# Mutating a minibinder against a bacterial plasmid stabilization protein

The target is a bacterial plasmid stabilization protein.

Target sequence: MRVVYHPDAEAELTEAALYYDQRVPGLGDSFLRAFESALAEIEKQPQWWPIVEGDLRYRSLRRFPYAVYYRIVDDELRILVVKHHKRHPDYWRYRLRDER

Starting minibinder: DKEKRELFKEIVKRIDELAEEGLNPELHPLYYILMGALFLKAQNPGSEKYDKKIEEIKKEMREELIKDLGLSDKEVDDFFEVAEKEVEEELKQ

The two are predicted to dock like this:
């Protein structure tokens, strides 16, 4: 299954990794590995994880206060949001229109 | 130690509640940064690479835990002791 990122989700991933690495060298890599582990779980069972709304689902990362929001469209796994737990629950909604 | 683990759980819950209320925005991220640093240290046994950073984070957290949660120095020591044990147990999985 091909993995496709919304540009702002890719930016969130990069920003989080940089933030953690600036706090502790190596922690950015730990964050990226936690993201990769969550992505691997999603790829194994894409329809197993909880629904946020419609066809949008999410999977939390281990050890970090983030979740991956995704949907499946035409055999593509589309990463829509890499969301910090404490960020407003609706800030990403404009991205639903970007994807069509 | 059962009592220390219950206190740890209550402190983590309170840290989350403070973040949700906007009352101490720094403590929640410090907790996750501490746990991440402890995990990195546990993955590199014998290394001193992370020790200074861990002590800096602990010092900052101690100030906030005492100030905003009213913990004693002993309760903060117990919190860090359990945090290290939790990380070691997670690594074994």
């Amino acid at each position: 299954m091909r993995v496709v990122y919304h540009p702002d989700a890719e930016a969130e991933l990069t920003e989080a990794a940089l933030y953690y690495d600036q706090r502790v060298p190596g922690l950015g890599d730990s964050f990226l590995r936690a993201f990769e582990s969550a992505l691997a779980e999603i790829e194994k069972q894409p329809q197993w994880w909880p629904i946020v709304e419609g066809d949008l689902r999410y999977r939390s990362l281990r050890r970090f206060p983030y979740a991956v929001y995704y949907r499946i469209v035409d055999d593509e796994l589309r990463i829509l949001v890499v969301k910090h737990h404490k960020r407003h629950p609706d800030y990403w909604r404009y991205r639903l229109r970007d994807e069509r | 130690d059962k009592e220390k683990r219950e206190l740890f759980k209550e402190i983590v819950k309170r840290i989350d509640e403070l973040a949700e209320e906007g009352l101490n925005p720094e403590l929640h991220p410090l907790y996750y940064i501490l746990m991440g640093a402890l995990f990195l240290k546990a993955q590199n046994p014998g290394s001193e690479k992370y020790d200074k950073k861990i002590e800096e984070i602990k010092k900052e957290m101690r100030e906030e835990l005492i100030k905003d949660l009213g913990l004693s120095d002993k309760e903060v020591d117990d919190f860090f002791e359990v945090a290290e044990k939790e990380v070691e147990e997670e690594l074994k999985q």

All structures and changes in binding described here are computational predictions, and none is confirmed by measurement.

## L40F and E90D

What happens when the starting binder, the initial parent, receives L40F and E90D?

Predicted affinity decreases sharply, and the parent stays. Binder L40 lies against target G26 and L27, while binder E90 forms salt bridges with target R62 and R63. Phenylalanine may be too bulky or aspartate too short, but the candidate has no reliable pose to show which.

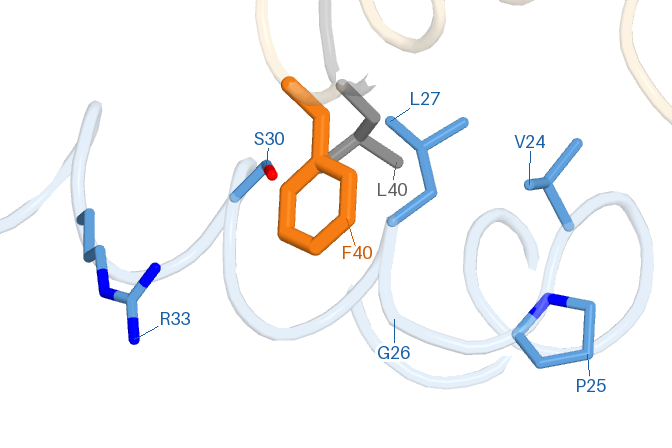
L40F near target G26 and L27, with the old side chain gray, the new one orange and target residues blue. Throughout, dashed lines are the polar contacts of just the one model drawn; some don't hold up in repeat predictions, and the text doesn't count them.

## H28Y

How does tyrosine compare with histidine at binder position 28?

H28Y is predicted to stabilize the complex, and this candidate becomes the parent. In helix 2, histidine rests on target P65 and K86. Tyrosine keeps both contacts and adds H84, suggesting that its longer aromatic side chain covers this patch more fully.

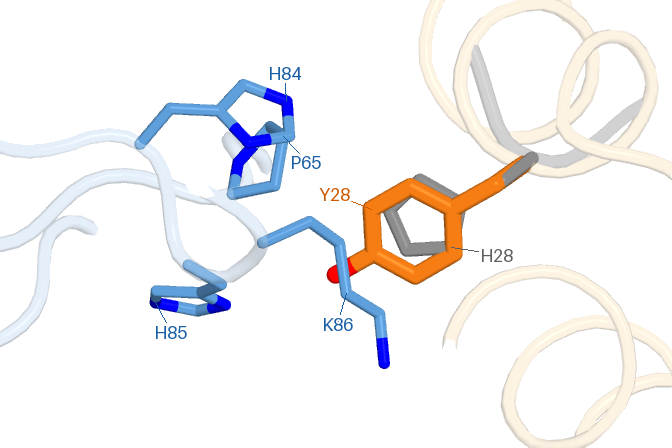
H28Y beside target P65, H84, H85 and K86.

## E20Q, Y32Q and G36M

What follows from combining E20Q, Y32Q and G36M?

The candidate is far inferior by the score and is dropped. It yields no dependable pose, so any explanation is inference. E20Q removes a charge that pairs with target K86, Y32Q removes a ring lying on target R63, F64 and P65, and G36M adds bulk where glycine just grazes target L27.

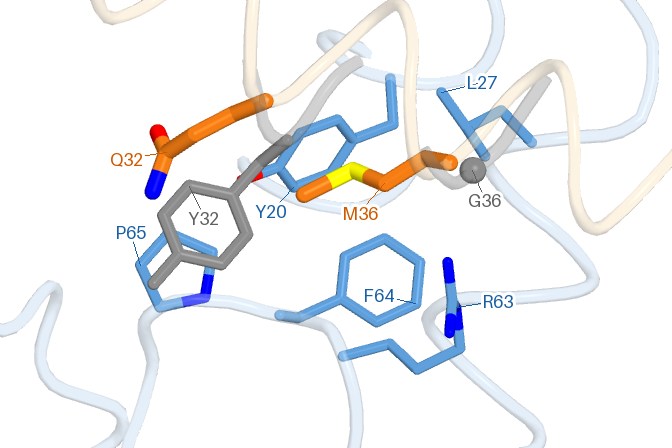
Y32Q and G36M with target Y20, L27, R63, F64 and P65.

## E21N, Y28N and Y32W

How does the binder fare with E21N, Y28N and Y32W?

Predicted affinity decreases, so the parent is kept. Binder N28 only brushes target K86, giving up tyrosine's packing on P65 and H84, and a backbone hydrogen bond between binder D16 and target K86 disappears. W32 keeps the same partners as tyrosine, and position 21 has no lasting contact either way. Y28N is the likeliest cause, though it is not tested alone.

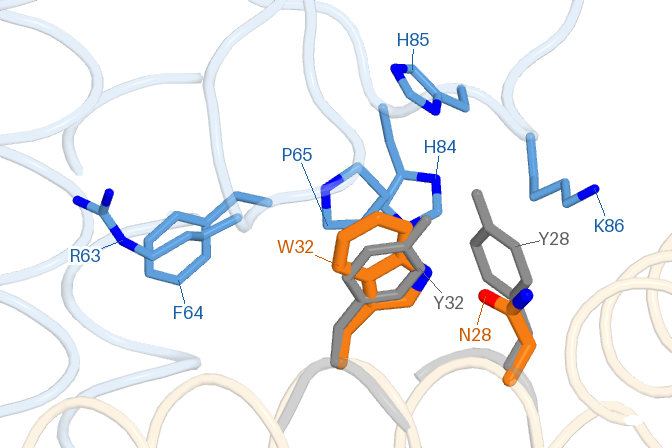
Y32W and Y28N near target R63, F64, P65, H84 and K86.

## I33D and E90Q

What is the effect of I33D with E90Q?

The pair is predicted to destabilize the complex and is not kept. Binder D33 gains a salt bridge with target R23 but loses isoleucine's packing on Y19 and Y20. Neutral Q90 cannot keep the salt bridge to target R63. Elsewhere, binder Y50 leaves target V24, and binder K53 gains a hydrogen bond to the target R23 backbone. The new polar contacts apparently do not repay the losses.

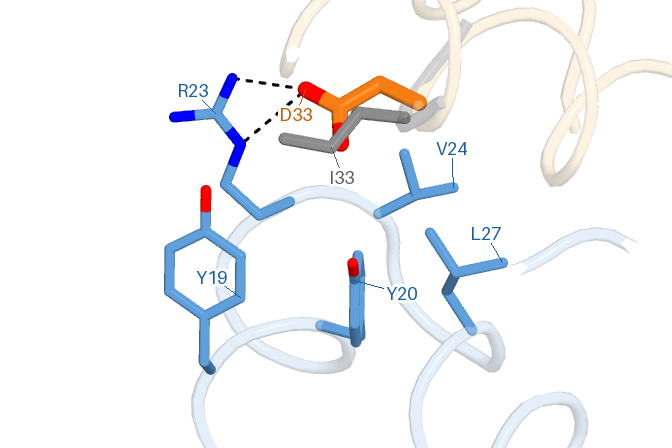
I33D among target Y19, Y20, R23, V24 and L27.

## L23K and I57L

Where do L23K and I57L leave the design?

It is superior by the score, and both mutations pass into the new parent. Binder position 23, in a loop, has no steady target contact before or after. In helix 3, L57 lightly touches target R23 and V24, where isoleucine grazes only V24. Such small contact changes do not readily explain the gain.

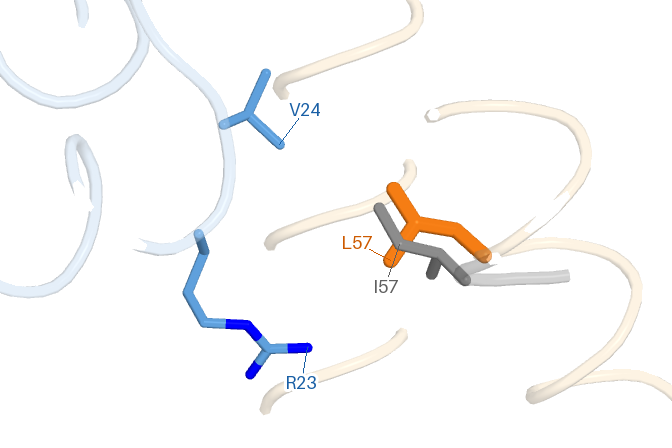
I57L beside target R23 and V24.

## E20A, P29K and F39K

What do E20A, P29K and F39K do together?

Predicted affinity decreases steeply, and the parent stands. No trustworthy pose emerges. Alanine cannot form binder E20's salt bridge to target K86, and K39 puts a positive charge where phenylalanine lies against target R63. K29 replaces a proline that skims target Y19. Making the binder more positive plausibly suits this basic surface poorly.

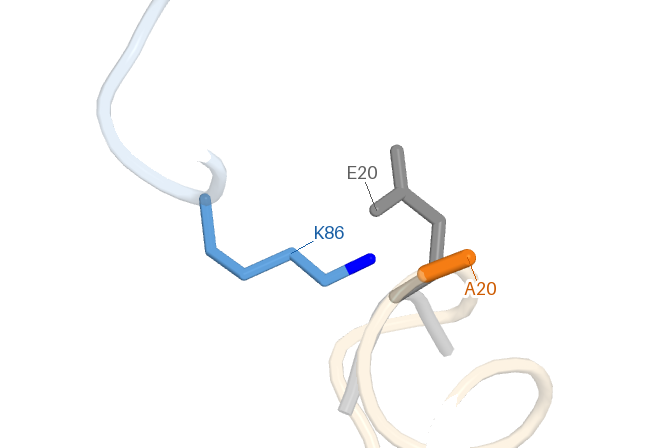
E20A with target K86.

## E20D, I66K and V82A

How does a candidate with E20D, I66K and V82A compare?

Predicted affinity is essentially unchanged, and the parent remains. Binder D20 preserves the salt bridge with target K86, so a shorter acid seems adequate here. Binder positions 66 and 82 make no persistent target contact in either form.

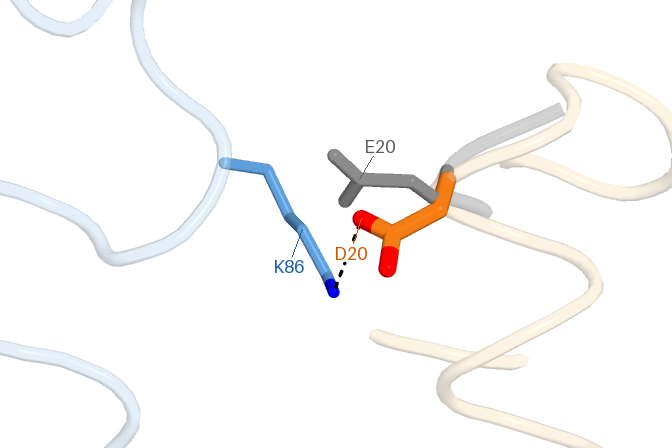
E20D with target K86.

## Y50D and K53E

What comes of placing two acids, Y50D and K53E, in helix 3?

They are predicted to destabilize the complex severely and are discarded. Binder Y50 and K53 both pack against target V24. D50 loses contact, while E53 forms a salt bridge with target R23. The pose shifts, and binder D16 and E20 lose their salt bridges to target K86. Packing around V24 may help hold the whole binder in position.

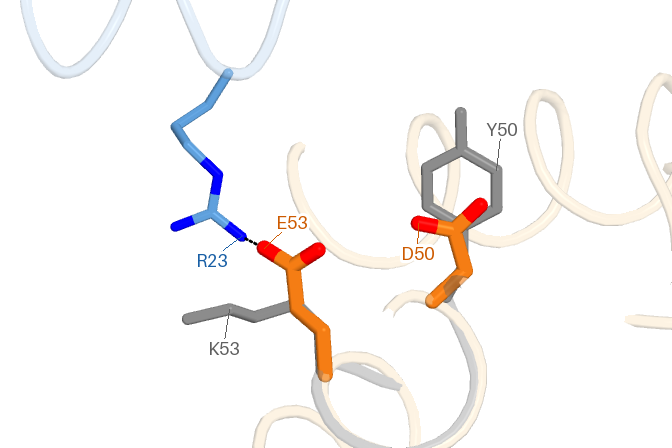
K53E and Y50D with target R23, the old binder laid onto the new pose.

## A19L, I33M and F39Y

What results from A19L, I33M and F39Y?

This candidate is much inferior by the score and is set aside. Binder L19 still meets target K86 and binder Y39 still meets target R63, but M33 keeps only target R23, losing Y19 and Y20. Binder D16's backbone hydrogen bond with target K86 goes, while binder K53 gains one to the target R23 backbone. Flexible methionine may fit less snugly than isoleucine, although the other mutations could contribute.

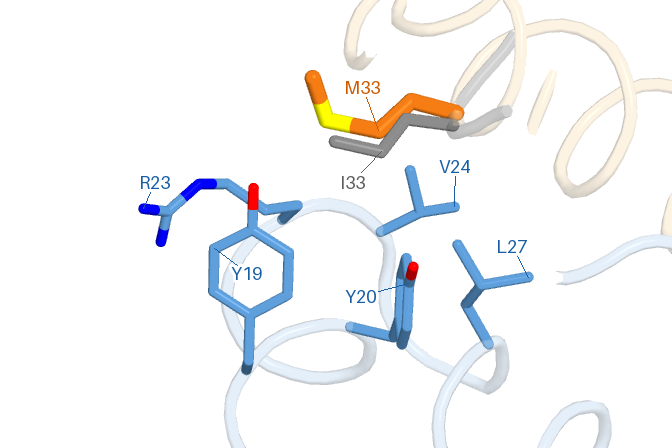
I33M among target Y19, Y20, R23, V24 and L27.

## Y32F

What does removing a hydroxyl through Y32F do?

The candidate is about level by the score, so the parent is retained. Binder F32 covers target R63, F64 and P65 just as tyrosine does, implying that the hydroxyl contributes little.

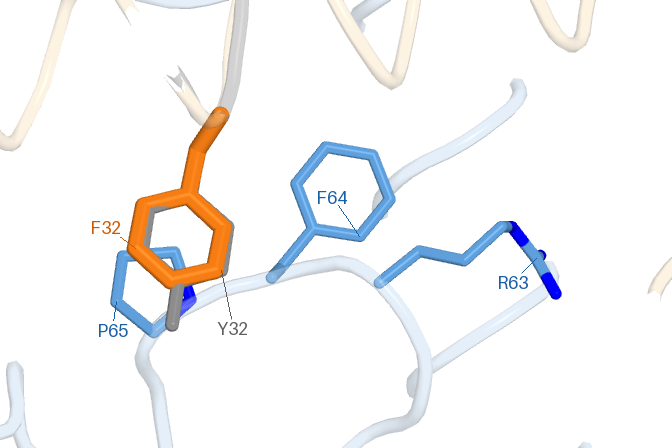
Y32F against target R63, F64 and P65.

## F8Y and Y32F

What happens when F8Y accompanies Y32F?

Predicted affinity holds steady, and neither mutation is adopted here. Binder position 8 has no stable target contact with either ring, and F32 keeps tyrosine's partners. A hydrogen bond appears between binder Q93 and target R62, without evident benefit.

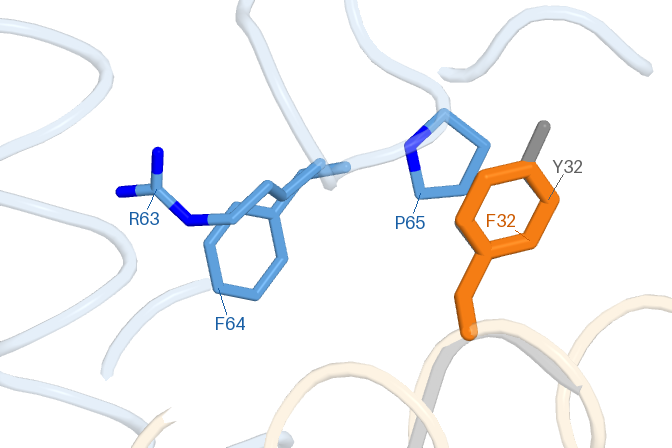
Y32F, from the candidate with F8Y, beside target R63, F64 and P65.

## P25L, P29D and Y32F

How do P25L, P29D and Y32F perform together?

Predicted affinity increases, and all three enter the new parent. Binder L25 packs against target K86, where proline makes no steady contact. D29 trades proline's faint touch on target Y19 for a hydrogen bond to target H84, and binder E60 gains a salt bridge with target R23. F32 keeps the same contacts and is neutral alone, so the gain probably comes from one or both proline replacements.

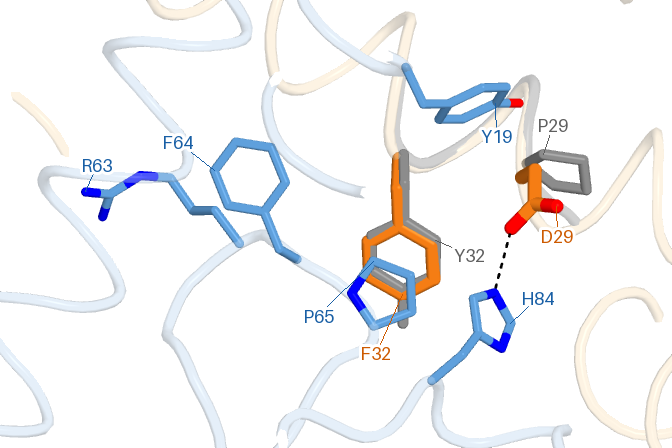
Y32F and P29D with target Y19, R63, F64, P65 and H84.

## L30H, I33W and K53M

What is the outcome of L30H, I33W and K53M?

A large destabilization of the complex is predicted, and the parent stays. Each position keeps its target partners: H30 grazes R23, W33 lies on Y19, Y20 and R23, and M53 meets V24. Binder Y28 loses a hydrogen bond to target H85. Tryptophan may be too large, but the contacts do not explain so big a decline.

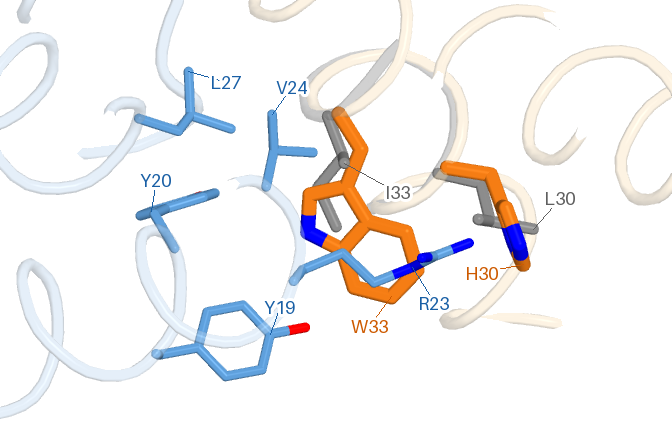
I33W and L30H near target Y19, Y20, R23, V24 and L27.

## F32D, I33W and K53E

How does the complex respond to F32D, I33W and K53E?

Predicted affinity decreases greatly, and the candidate is dropped. Binder D32 hydrogen-bonds to target Y20 and keeps P65, but loses R63 and F64. W33 retains isoleucine's partners, while E53 moves from target V24 to R23, which binder L57 now also packs against. Binder D29 switches from target H84 to Y19, and binder L25 and Y50 lose target K86 and V24, respectively. The cost probably reflects this widespread rearrangement.

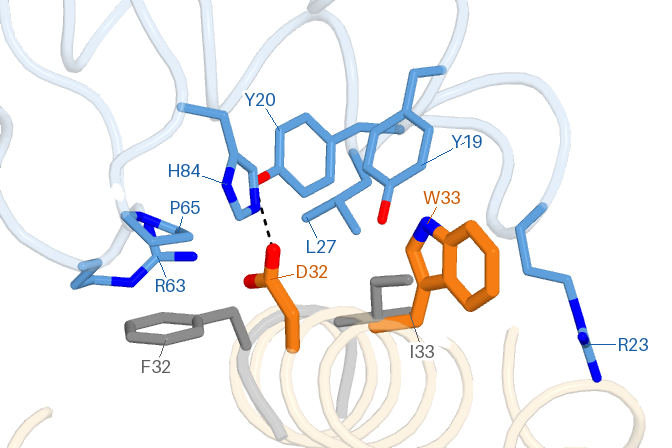
I33W and F32D with target Y19, Y20, R23, R63 and P65.

## I33G

What does I33G do on its own?

It is predicted to destabilize the complex strongly, so isoleucine stays. Binder G33 loses the packing on target Y19, Y20 and R23 and makes only glancing contact with L27. This single mutation shows how much the prediction depends on position 33. Glycine probably leaves a gap and may also loosen helix 2.

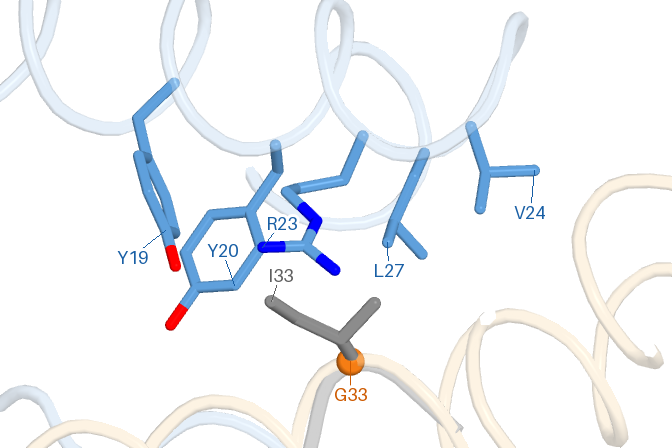
I33G among target Y19, Y20, R23, V24 and L27.

## F32Y and F39L

What difference do F32Y and F39L make?

Predicted affinity stays about the same, and the parent is kept. Binder Y32 covers target R63, F64 and P65, and L39 packs on target R63 as phenylalanine does. Position 39 therefore seems not to require a ring.

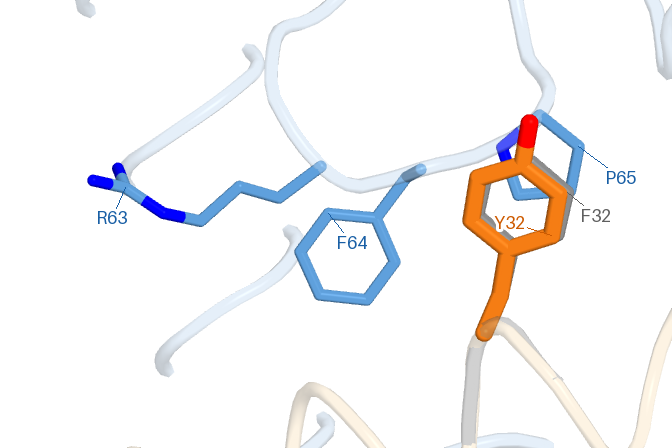
F32Y against target R63, F64 and P65.

## The best design

The best design carries L23K, P25L, H28Y, P29D, Y32F and I57L. It is far superior to the start by the score, and its interface is predicted with confidence.

Final sequence: DKEKRELFKEIVKRIDELAEEGKNLELYDLYFILMGALFLKAQNPGSEKYDKKIEELKKEMREELIKDLGLSDKEVDDFFEVAEKEVEEELKQ

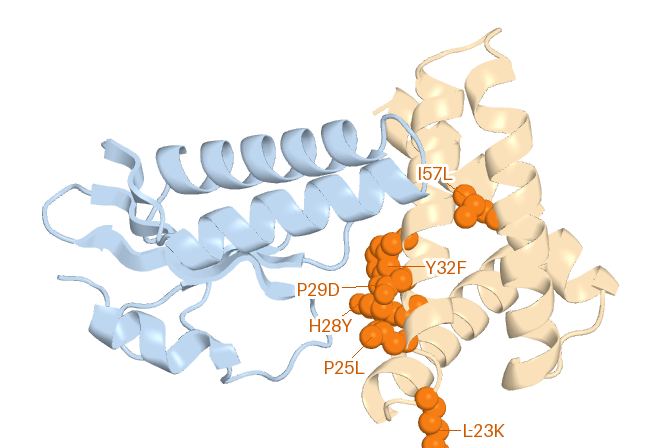
The final complex, with the target pale blue, the binder pale orange and side chains that differ from the start as orange spheres.

## What this target wants from a binder

The predictions favor a largely nonpolar face on binder helix 2. Isoleucine at 33 fits against target Y19, Y20 and R23, phenylalanine or tyrosine at 32 covers R63, F64 and P65, and tyrosine at 28 reaches P65 and H84 through K86. Phenylalanine or leucine serves at 39, against target R63. Binder L40 meets target L27, while binder A37, Y50 and K53 surround target V24.

Around this core, the predictions favor acids facing the target's basic residues: binder D16 and either acid at 20 for K86, E60 for R23, and E90 for R62 and R63. Binder L25 and D29, introduced together, add contacts with target K86 and H84.

The clearest thing to avoid is stripping the side chain from position 33. Candidates with other replacements there, small polar residues at 28 or 32, acids at 50 or 53, or no acid at 20 also fare worse, though always with accompanying mutations. In these predictions, new salt bridges do not compensate for lost packing.